Client: The target is Cx9C motif-containing protein 4, mitochondrial, from leotiomyceta.

Target sequence: MPTNSLHIDVEAKPPCHPRACAIQDCLARNNYSEAKCQDAVQALYQCCQAFYQRHGNEASSPSCPQPSMLRLKLKQQDEAR

Starting nanobody, numbered sequentially along the chain: DVQLVESGGGLVQPGGSLRLSCAASGRTFSTYTMGWFRQAPGKAREFVVAISTDGRTYDAVSLEGRFTISRDNAKNTVYLQINSLRPEDTAVYYCASLPPEYDRFVYLEAFYTYWGQGTLVTVSS

A model of the two together, with the target as the first chain:
Amino acid sequence: MPTNSLHIDVEAKPPCHPRACAIQDCLARNNYSEAKCQDAVQALYQCCQAFYQRHGNEASSPSCPQPSMLRLKLKQQDEAR
Amino acid sequence: DVQLVESGGGLVQPGGSLRLSCAASGRTFSTYTMGWFRQAPGKAREFVVAISTDGRTYDAVSLEGRFTISRDNAKNTVYLQINSLRPEDTAVYYCASLPPEYDRFVYLEAFYTYWGQGTLVTVSS
């Protein structure tokens, strides 16, 4: 699926849901390998970062990992560049 | 609040079998999907298998069915049976719990909230 713009996905119900769906689609096509779906996973993490920046770290979405794990994954993403 | 302790790792020969255990303490076991991940030296941690609260299992296809997960809710324990061991199975094996709100993300380690310290499995050749 093409991704929507970030501000649309942050305001989805639940927040970031379309990007979670994109990950599930990618996993189904790639034998459930997270490594082959890193673009979709990273897109979700960017949406979740924007969600927590807008609504605070006490907010939650079933499509977003907890803030501490999200911060770790974003640092790992930056270091791999 | 939740502690997971893996056990059963060790040195085994290729073609052998090994059973790992993951004992949970605290109150989350019966409502959580439980999973096993592994990390070989120098590699990223990877999904191995998971089991939901109703007994449905999720396998990494690349492992060709050699890894079987089961759970005993009365003992708050998850088991991993590893058969036909190969040198590439050498890794630290981690037990982890997935909260029910994240059940669609069973394959993604970022959504697992509680982790054990790991148990080392070495397959020598």
């Amino acid at each position: 699926m093409p991704t929507n713009s970030l501000h649309i996905d942050v305001e989805a119900k639940p927040p970031c849901h379309p990007r979670a769906c994109a990950i599930q689609d990618c996993l189904a096509r790639n034998n459930y390998s997270e490594a082959k779906c890193q673009d979709a996973v990273q897109a979700l993490y960017q949406c979740c970062q924007a969600f927590y920046q807008r609504h605070g770290n006490e907010a939650s979405s079933p499509s977003c990992p907890q803030p501490s794990m999200l911060r770790l994954k974003l640092k790992q993403q930056d270091e791999a560049r | 609040d939740v502690q997971l302790v893996e056990s059963g790792g060790g040195l085994v020969q290729p073609g052998g079998s090994l059973r790992l255990s993951c004992a949970a303490s605290g109150r989350t076991f019966s409502t959580y999907t439980m999973g096993w991940f592994r990390q070989a030296p120098g590699k990223a941690r990877e999904f191995v298998v998971a089991i939901s609260t109703d007994g449905r299992t999720y396998d990494a296809v690349s492992l060709e069915g050699r890894f079987t997960i089961s759970r005993d809710n009365a003992k708050n324990t998850v088991y991993l049976q590893i058969n036909s061991l190969r040198p590439e199975d050498t890794a630290v094996y981690y037990c982890a719990s997935l909260p029910p709100e994240y059940d669609r993300f069973v394959y993604l380690e970022a959504f697992y909230t509680y982790w054990g310290q790991g148990t080392l499995v070495t397959v020598s050749s």

Consultant: The structures and binding effects discussed here may be plausible, but all are computed rather than measured.

Client: What does F111E do to the nanobody?

Consultant: It is predicted to be very harmful. F111, in CDR3, rests against the target's helical L44 and its loop residues S63, C64 and P65. With glutamate there, the model cannot place the binder reliably. A charged group is probably a poor substitute for a ring on this largely nonpolar patch. The starting sequence remains the working design.

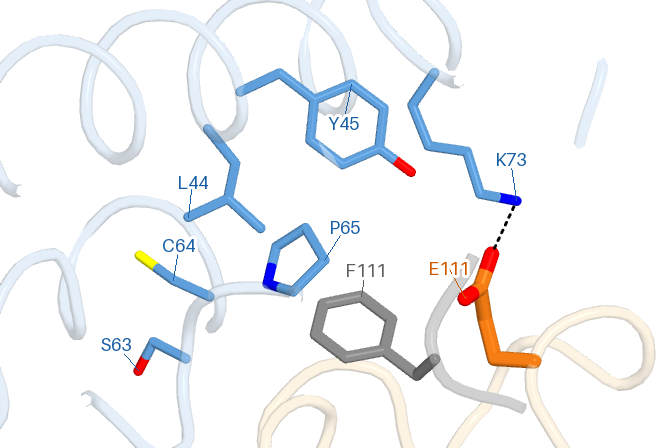
F111E beside target L44, Y45, S63, C64, P65 and K73, with the old side chain gray, the new one orange and target residues blue. In every panel, a dashed line is a polar contact in that particular model; the discussion ignores those that don't recur across predictions.

Client: How about Y102F, A110V and Y112V together?

Consultant: The calculation strongly disfavors them. In the working design's CDR3, Y102 lies against target P62 and C64 and hydrogen-bonds to the C64 backbone, A110 meets target Y45 and K73, and Y112 only grazes target M69. The variant has no dependable bound arrangement. Losing a hydroxyl, enlarging the alanine or removing a ring could each be responsible.

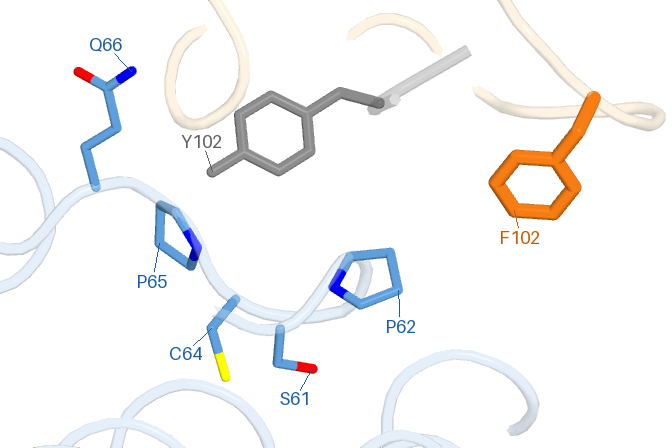
Y102F, laid onto the earlier design's pose, near target S61, P62, C64, P65 and Q66.

Client: And Y102S by itself?

Consultant: That is expected to hurt. Serine keeps no lasting contact with the target, whereas tyrosine has both packing and a backbone hydrogen bond. Both carry a hydroxyl, so I infer that the ring matters, as a packing surface and as a way of reaching the target's loop.

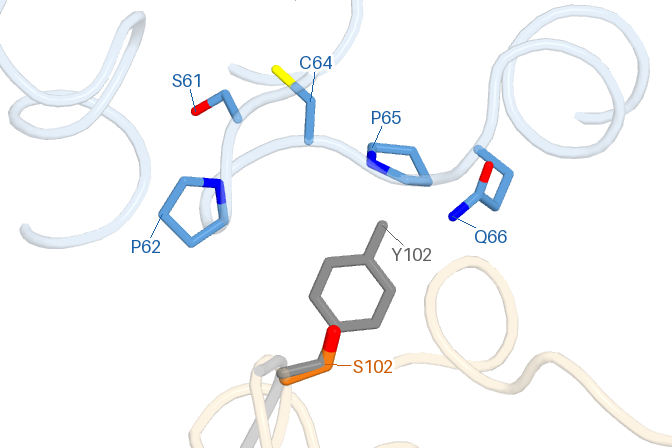
Y102S with target S61, P62, C64, P65 and Q66.

Client: What about F29I, in CDR1?

Consultant: It is predicted to be harmless, though no help either. Neither phenylalanine nor isoleucine is in steady contact with the target here, which fits the lack of effect. The working design keeps F29.

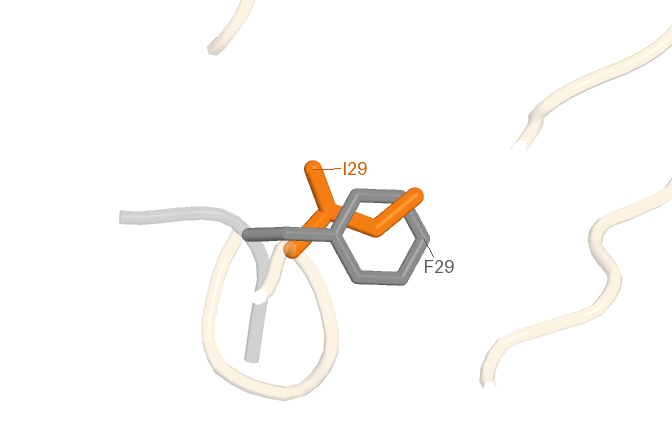
F29I, with no target residue close enough to be drawn.

Client: Suppose we combine Y102F, E109D and F111N.

Consultant: By the model, that variant is much less likely to bind. Y102 gives up the hydroxyl that presumably bonds to the target's C64 backbone. E109, which forms a salt bridge with target K73, gets shorter, and the F111 ring becomes a small polar amide. No trustworthy complex emerges, so I cannot say which contacts survive or divide the blame.

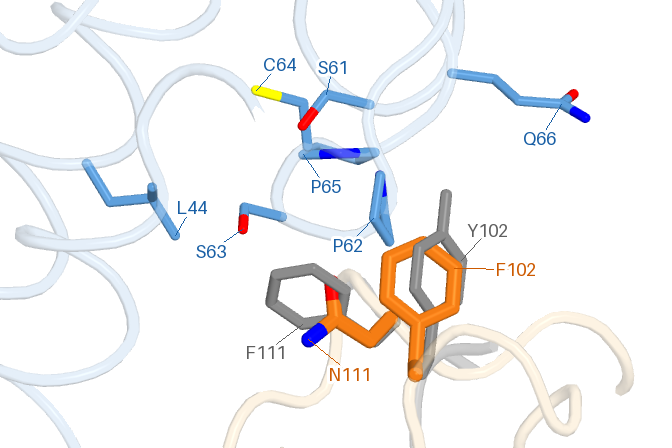
Y102F and F111N with target L44 and the stretch from S61 to Q66.

Client: What happens with A110L?

Consultant: The modelled interaction gets far weaker. Alanine's methyl group sits against Y45 and K73, both on target helices, and with leucine the binder's placement becomes uncertain. The likely reason is too little room for a branched side chain, which might also affect the earlier variant containing valine here.

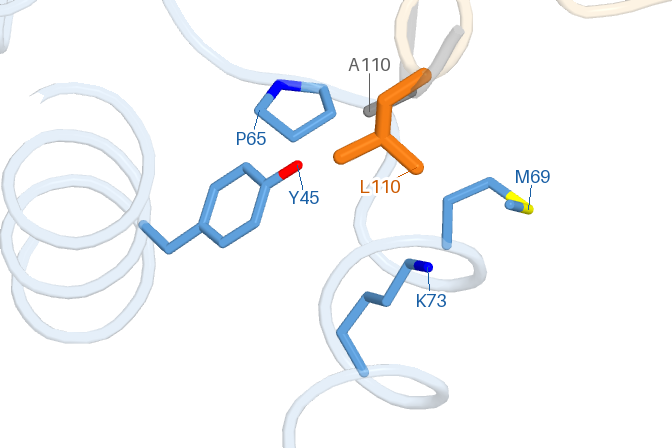
A110L among target Y45, P65, M69 and K73.

Client: How do Y107M, L108H and T113S fare?

Consultant: They are expected to hurt badly. These CDR3 residues each have a partner on the target: Y107 leans on Y32, L108 on E34 and T113 on Q66. The mutations remove an aromatic ring, make a nonpolar position polar and trim a methyl group. The model finds no convincing fit, and no single cause can be picked out.

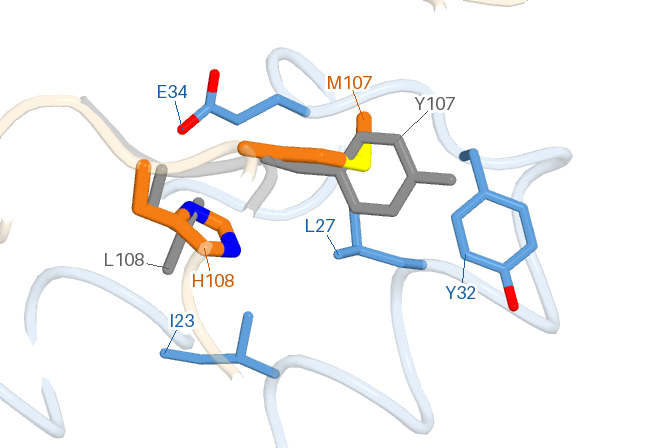
L108H and Y107M near target I23, L27, Y32 and E34.

Client: What does the model make of F111L?

Consultant: It is strongly disfavored. Phenylalanine's contacts with target L44, S63, C64 and P65 give way to an unresolved binding arrangement. Since leucine is also hydrophobic, that property alone seems insufficient. The patch probably needs the size and flat face of a ring.

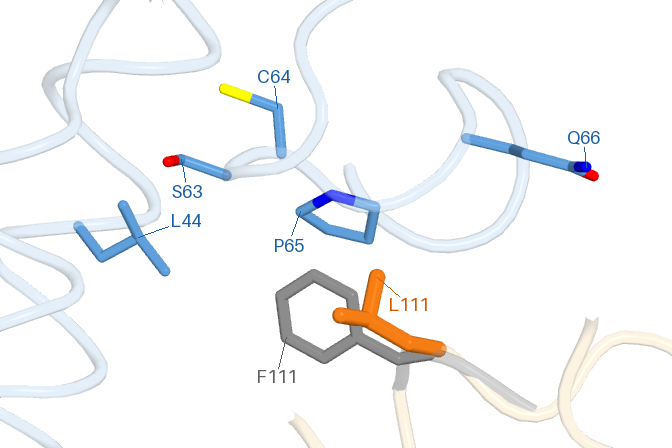
F111L, laid onto the earlier design's pose, beside target L44, S63, C64, P65 and Q66.

Client: How about Y107F, L108I and E109D?

Consultant: This combination is predicted to be helpful, and it becomes the working design. F107 keeps the contact with target Y32 and also reaches L27. Where L108 lay against the charged target residue E34, I108 meets the nonpolar helix residues I23 and V41. D109 retains the salt bridge with target K73. Better hydrophobic matching is a reasonable explanation, but the credit belongs to the three mutations jointly.

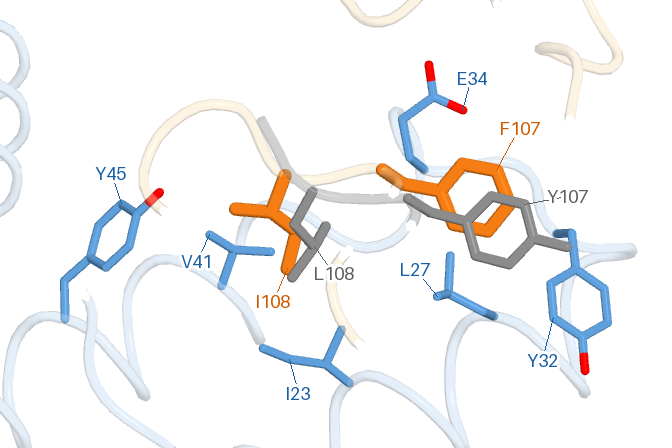
L108I and Y107F with target I23, L27, Y32, E34, V41 and Y45.

Client: What does A110G do on that background?

Consultant: The modelled interaction gets stronger, so glycine is carried forward. In the working design, A110 presses against target Y45, P65 and K73, while glycine only brushes those and M69. Elsewhere, binder Y102 gains contact with target P65, and binder T113 with target Q66. Removing the methyl may let CDR3 settle more snugly, consistent with the poor prediction for leucine. Glycine's backbone freedom could also contribute.

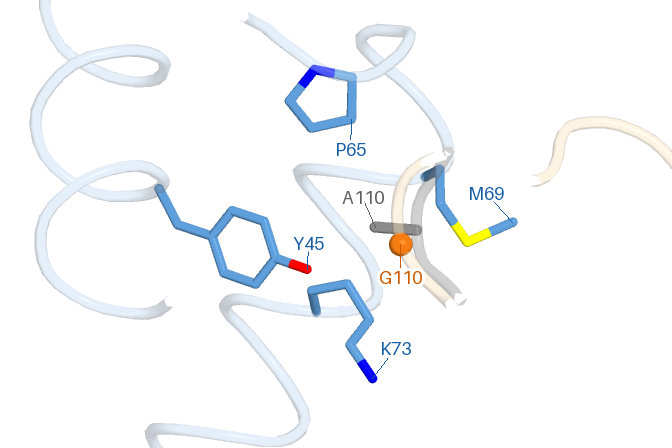
A110G among target Y45, P65, M69 and K73.

Client: What about Y102T, R104T and F107Y?

Consultant: Together they are predicted to be very harmful. Y102 now hydrogen-bonds to the target backbone at C64 and Q66 and lies against C64 and P65, but threonine merely skims P62. The backbone of R104, also in CDR3, bonds to target Q24, which T104 hardly reaches. Y107 still meets target Y32 and adds L27. The losses at 102 and 104 look the likelier causes, though this variant cannot separate them.

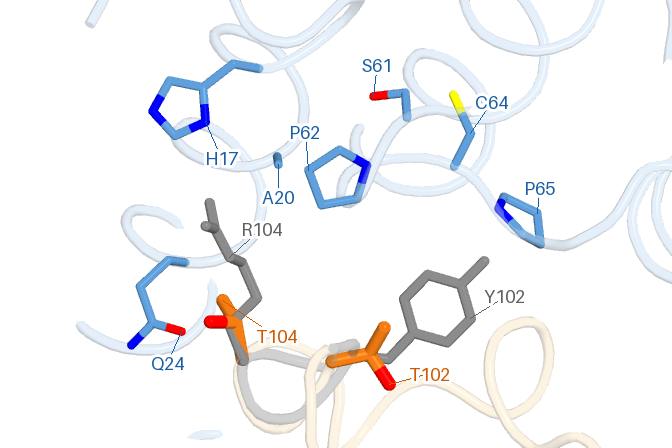
Y102T and R104T with target H17, A20, Q24, S61, P62, C64 and P65.

Client: And Y112L?

Consultant: The model rates it much less likely to bind. Y112 has only a glancing contact with target M69, and leucine has no steady one, yet the whole binder shifts. Its Y102 loses both packing and hydrogen bonding with target C64, while framework residues form new contacts: F47 with target Y32, and V61 and S62 with target N31. The direct contacts at 112 do not explain so large an effect. The tyrosine may support the shape of CDR3.

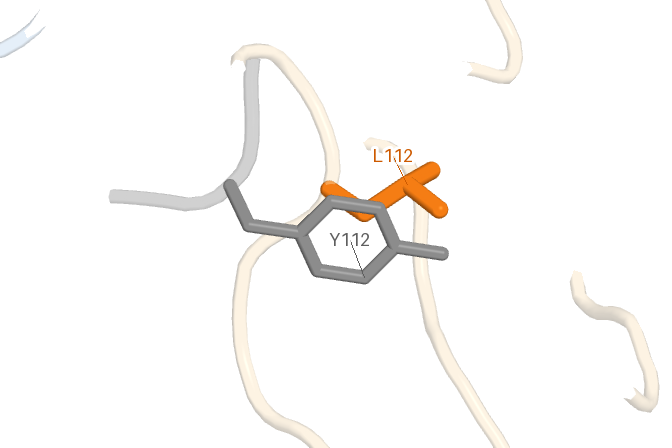
Y112L, with no target residue near enough to be drawn.

Client: What is the prediction for D109Q?

Consultant: The calculation favors it, and Q109 joins the working design. Aspartate has a salt bridge with target K73. Glutamine gives that up, but hydrogen-bonds to and lies against both K73 and E34 of the target, with another bond from its backbone to E34. A neutral amide can donate and accept hydrogen bonds, which plausibly suits neighbors of opposite charge. In addition, binder I108 reaches target L27, and binder R45 is no longer near the like-charged target K73.

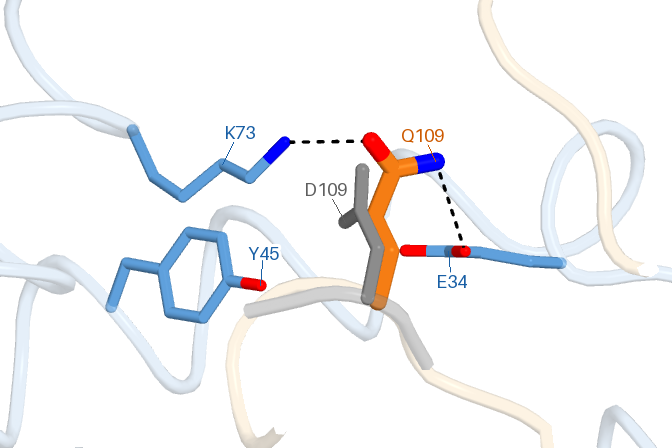
D109Q with target E34, Y45 and K73.

Client: How does Y112I behave?

Consultant: It is expected to hurt a great deal. The faint contact with target M69 goes, and the binder moves. Framework F47 and S62 engage target Y32 and N31, but binder Y102 loses its bond to target C64 and its contact with Q66, and binder R104 loses its bond to target Q24. The resemblance to leucine suggests that branched aliphatic residues cannot replace whatever support the tyrosine gives.

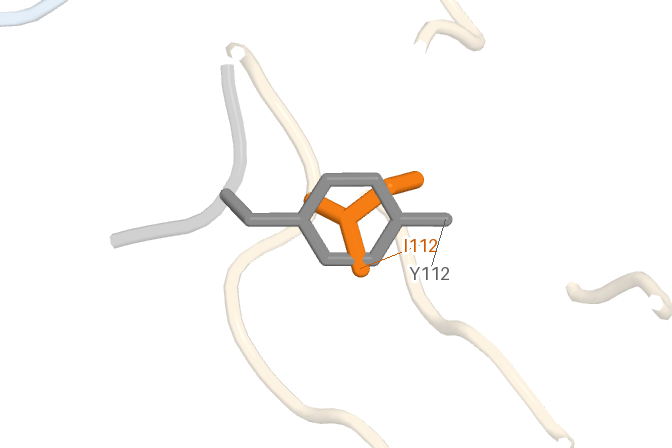
Y112I, with no target residue within drawing range.

Client: What about P99V, F105M and F111R?

Consultant: The modelled interaction becomes much weaker, with no reliable docking. In the working design's CDR3, P99 just grazes target Q66, F105 sits on target A20 and S63, and F111 covers the patch around target L44. Arginine in place of that ring is suspect, given the other mutations there. However, losing proline's rigidity or the F105 ring could matter too.

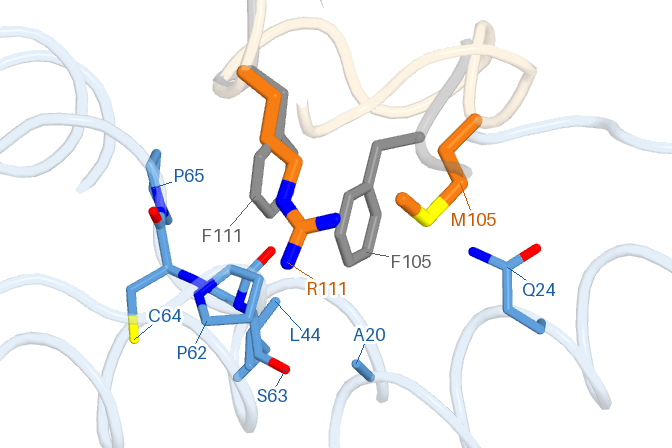
F105M and F111R, laid onto the earlier design's pose, with target A20, Q24, L44, P62, S63, C64 and P65.

Client: And F111Y?

Consultant: It is predicted to be harmless, with no clear gain, so F111 stays. Tyrosine preserves packing on target S63, C64 and P65 and adds a hydrogen bond to the S63 backbone, but no longer meets L44. Those changes may offset each other. Its tolerance supports the idea that this position needs an aromatic ring.

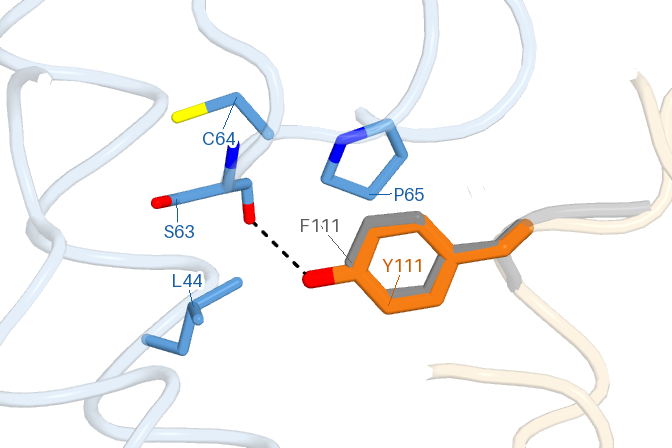
F111Y beside target L44, S63, C64 and P65.

Client: Which design comes out best overall?

Consultant: The working design, carrying Y107F, L108I, E109Q and A110G relative to the start. By the model, it is far more likely to bind than the starting nanobody, and its interface is predicted with confidence.

Final sequence: DVQLVESGGGLVQPGGSLRLSCAASGRTFSTYTMGWFRQAPGKAREFVVAISTDGRTYDAVSLEGRFTISRDNAKNTVYLQINSLRPEDTAVYYCASLPPEYDRFVFIQGFYTYWGQGTLVTVSS

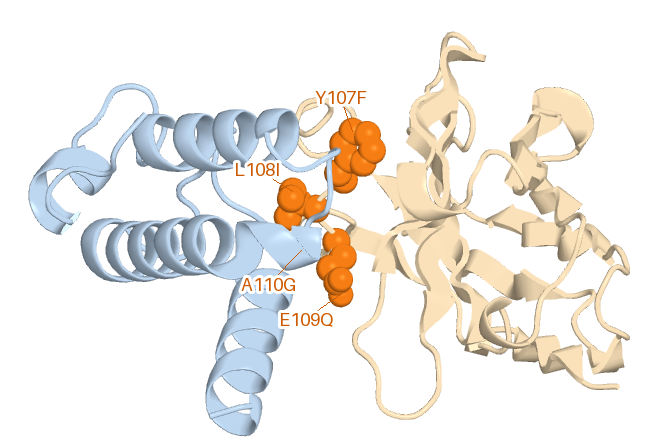
The whole final complex, with the target pale blue, the binder pale orange and side chains that differ from the start as orange spheres.

Client: So what does this target want from a binder?

Consultant: The predictions favor a CDR3 that sets aromatic rings against the target's loop from P62 to Q66. Binder position 102 suits tyrosine, which both packs and hydrogen-bonds to the backbone, and 111 suits phenylalanine or tyrosine. On the target's helices, they favor nonpolar packing from binder I108 onto I23, L27 and V41, with binder F107 against nearby Y32, although those two mutations are only assessed in combination. Glutamine at 109 links target E34 and K73, and glycine is preferred at 110.

Binder R104, F105 and T113 add contacts with target Q24, A20 and Q66 respectively, and framework V61 meets target N31, but their individual importance is unresolved. The calculation argues against bulk at 110, short polar residues at 102, charged or aliphatic residues at 111, and branched aliphatic replacements for Y112, even though that tyrosine scarcely reaches the target.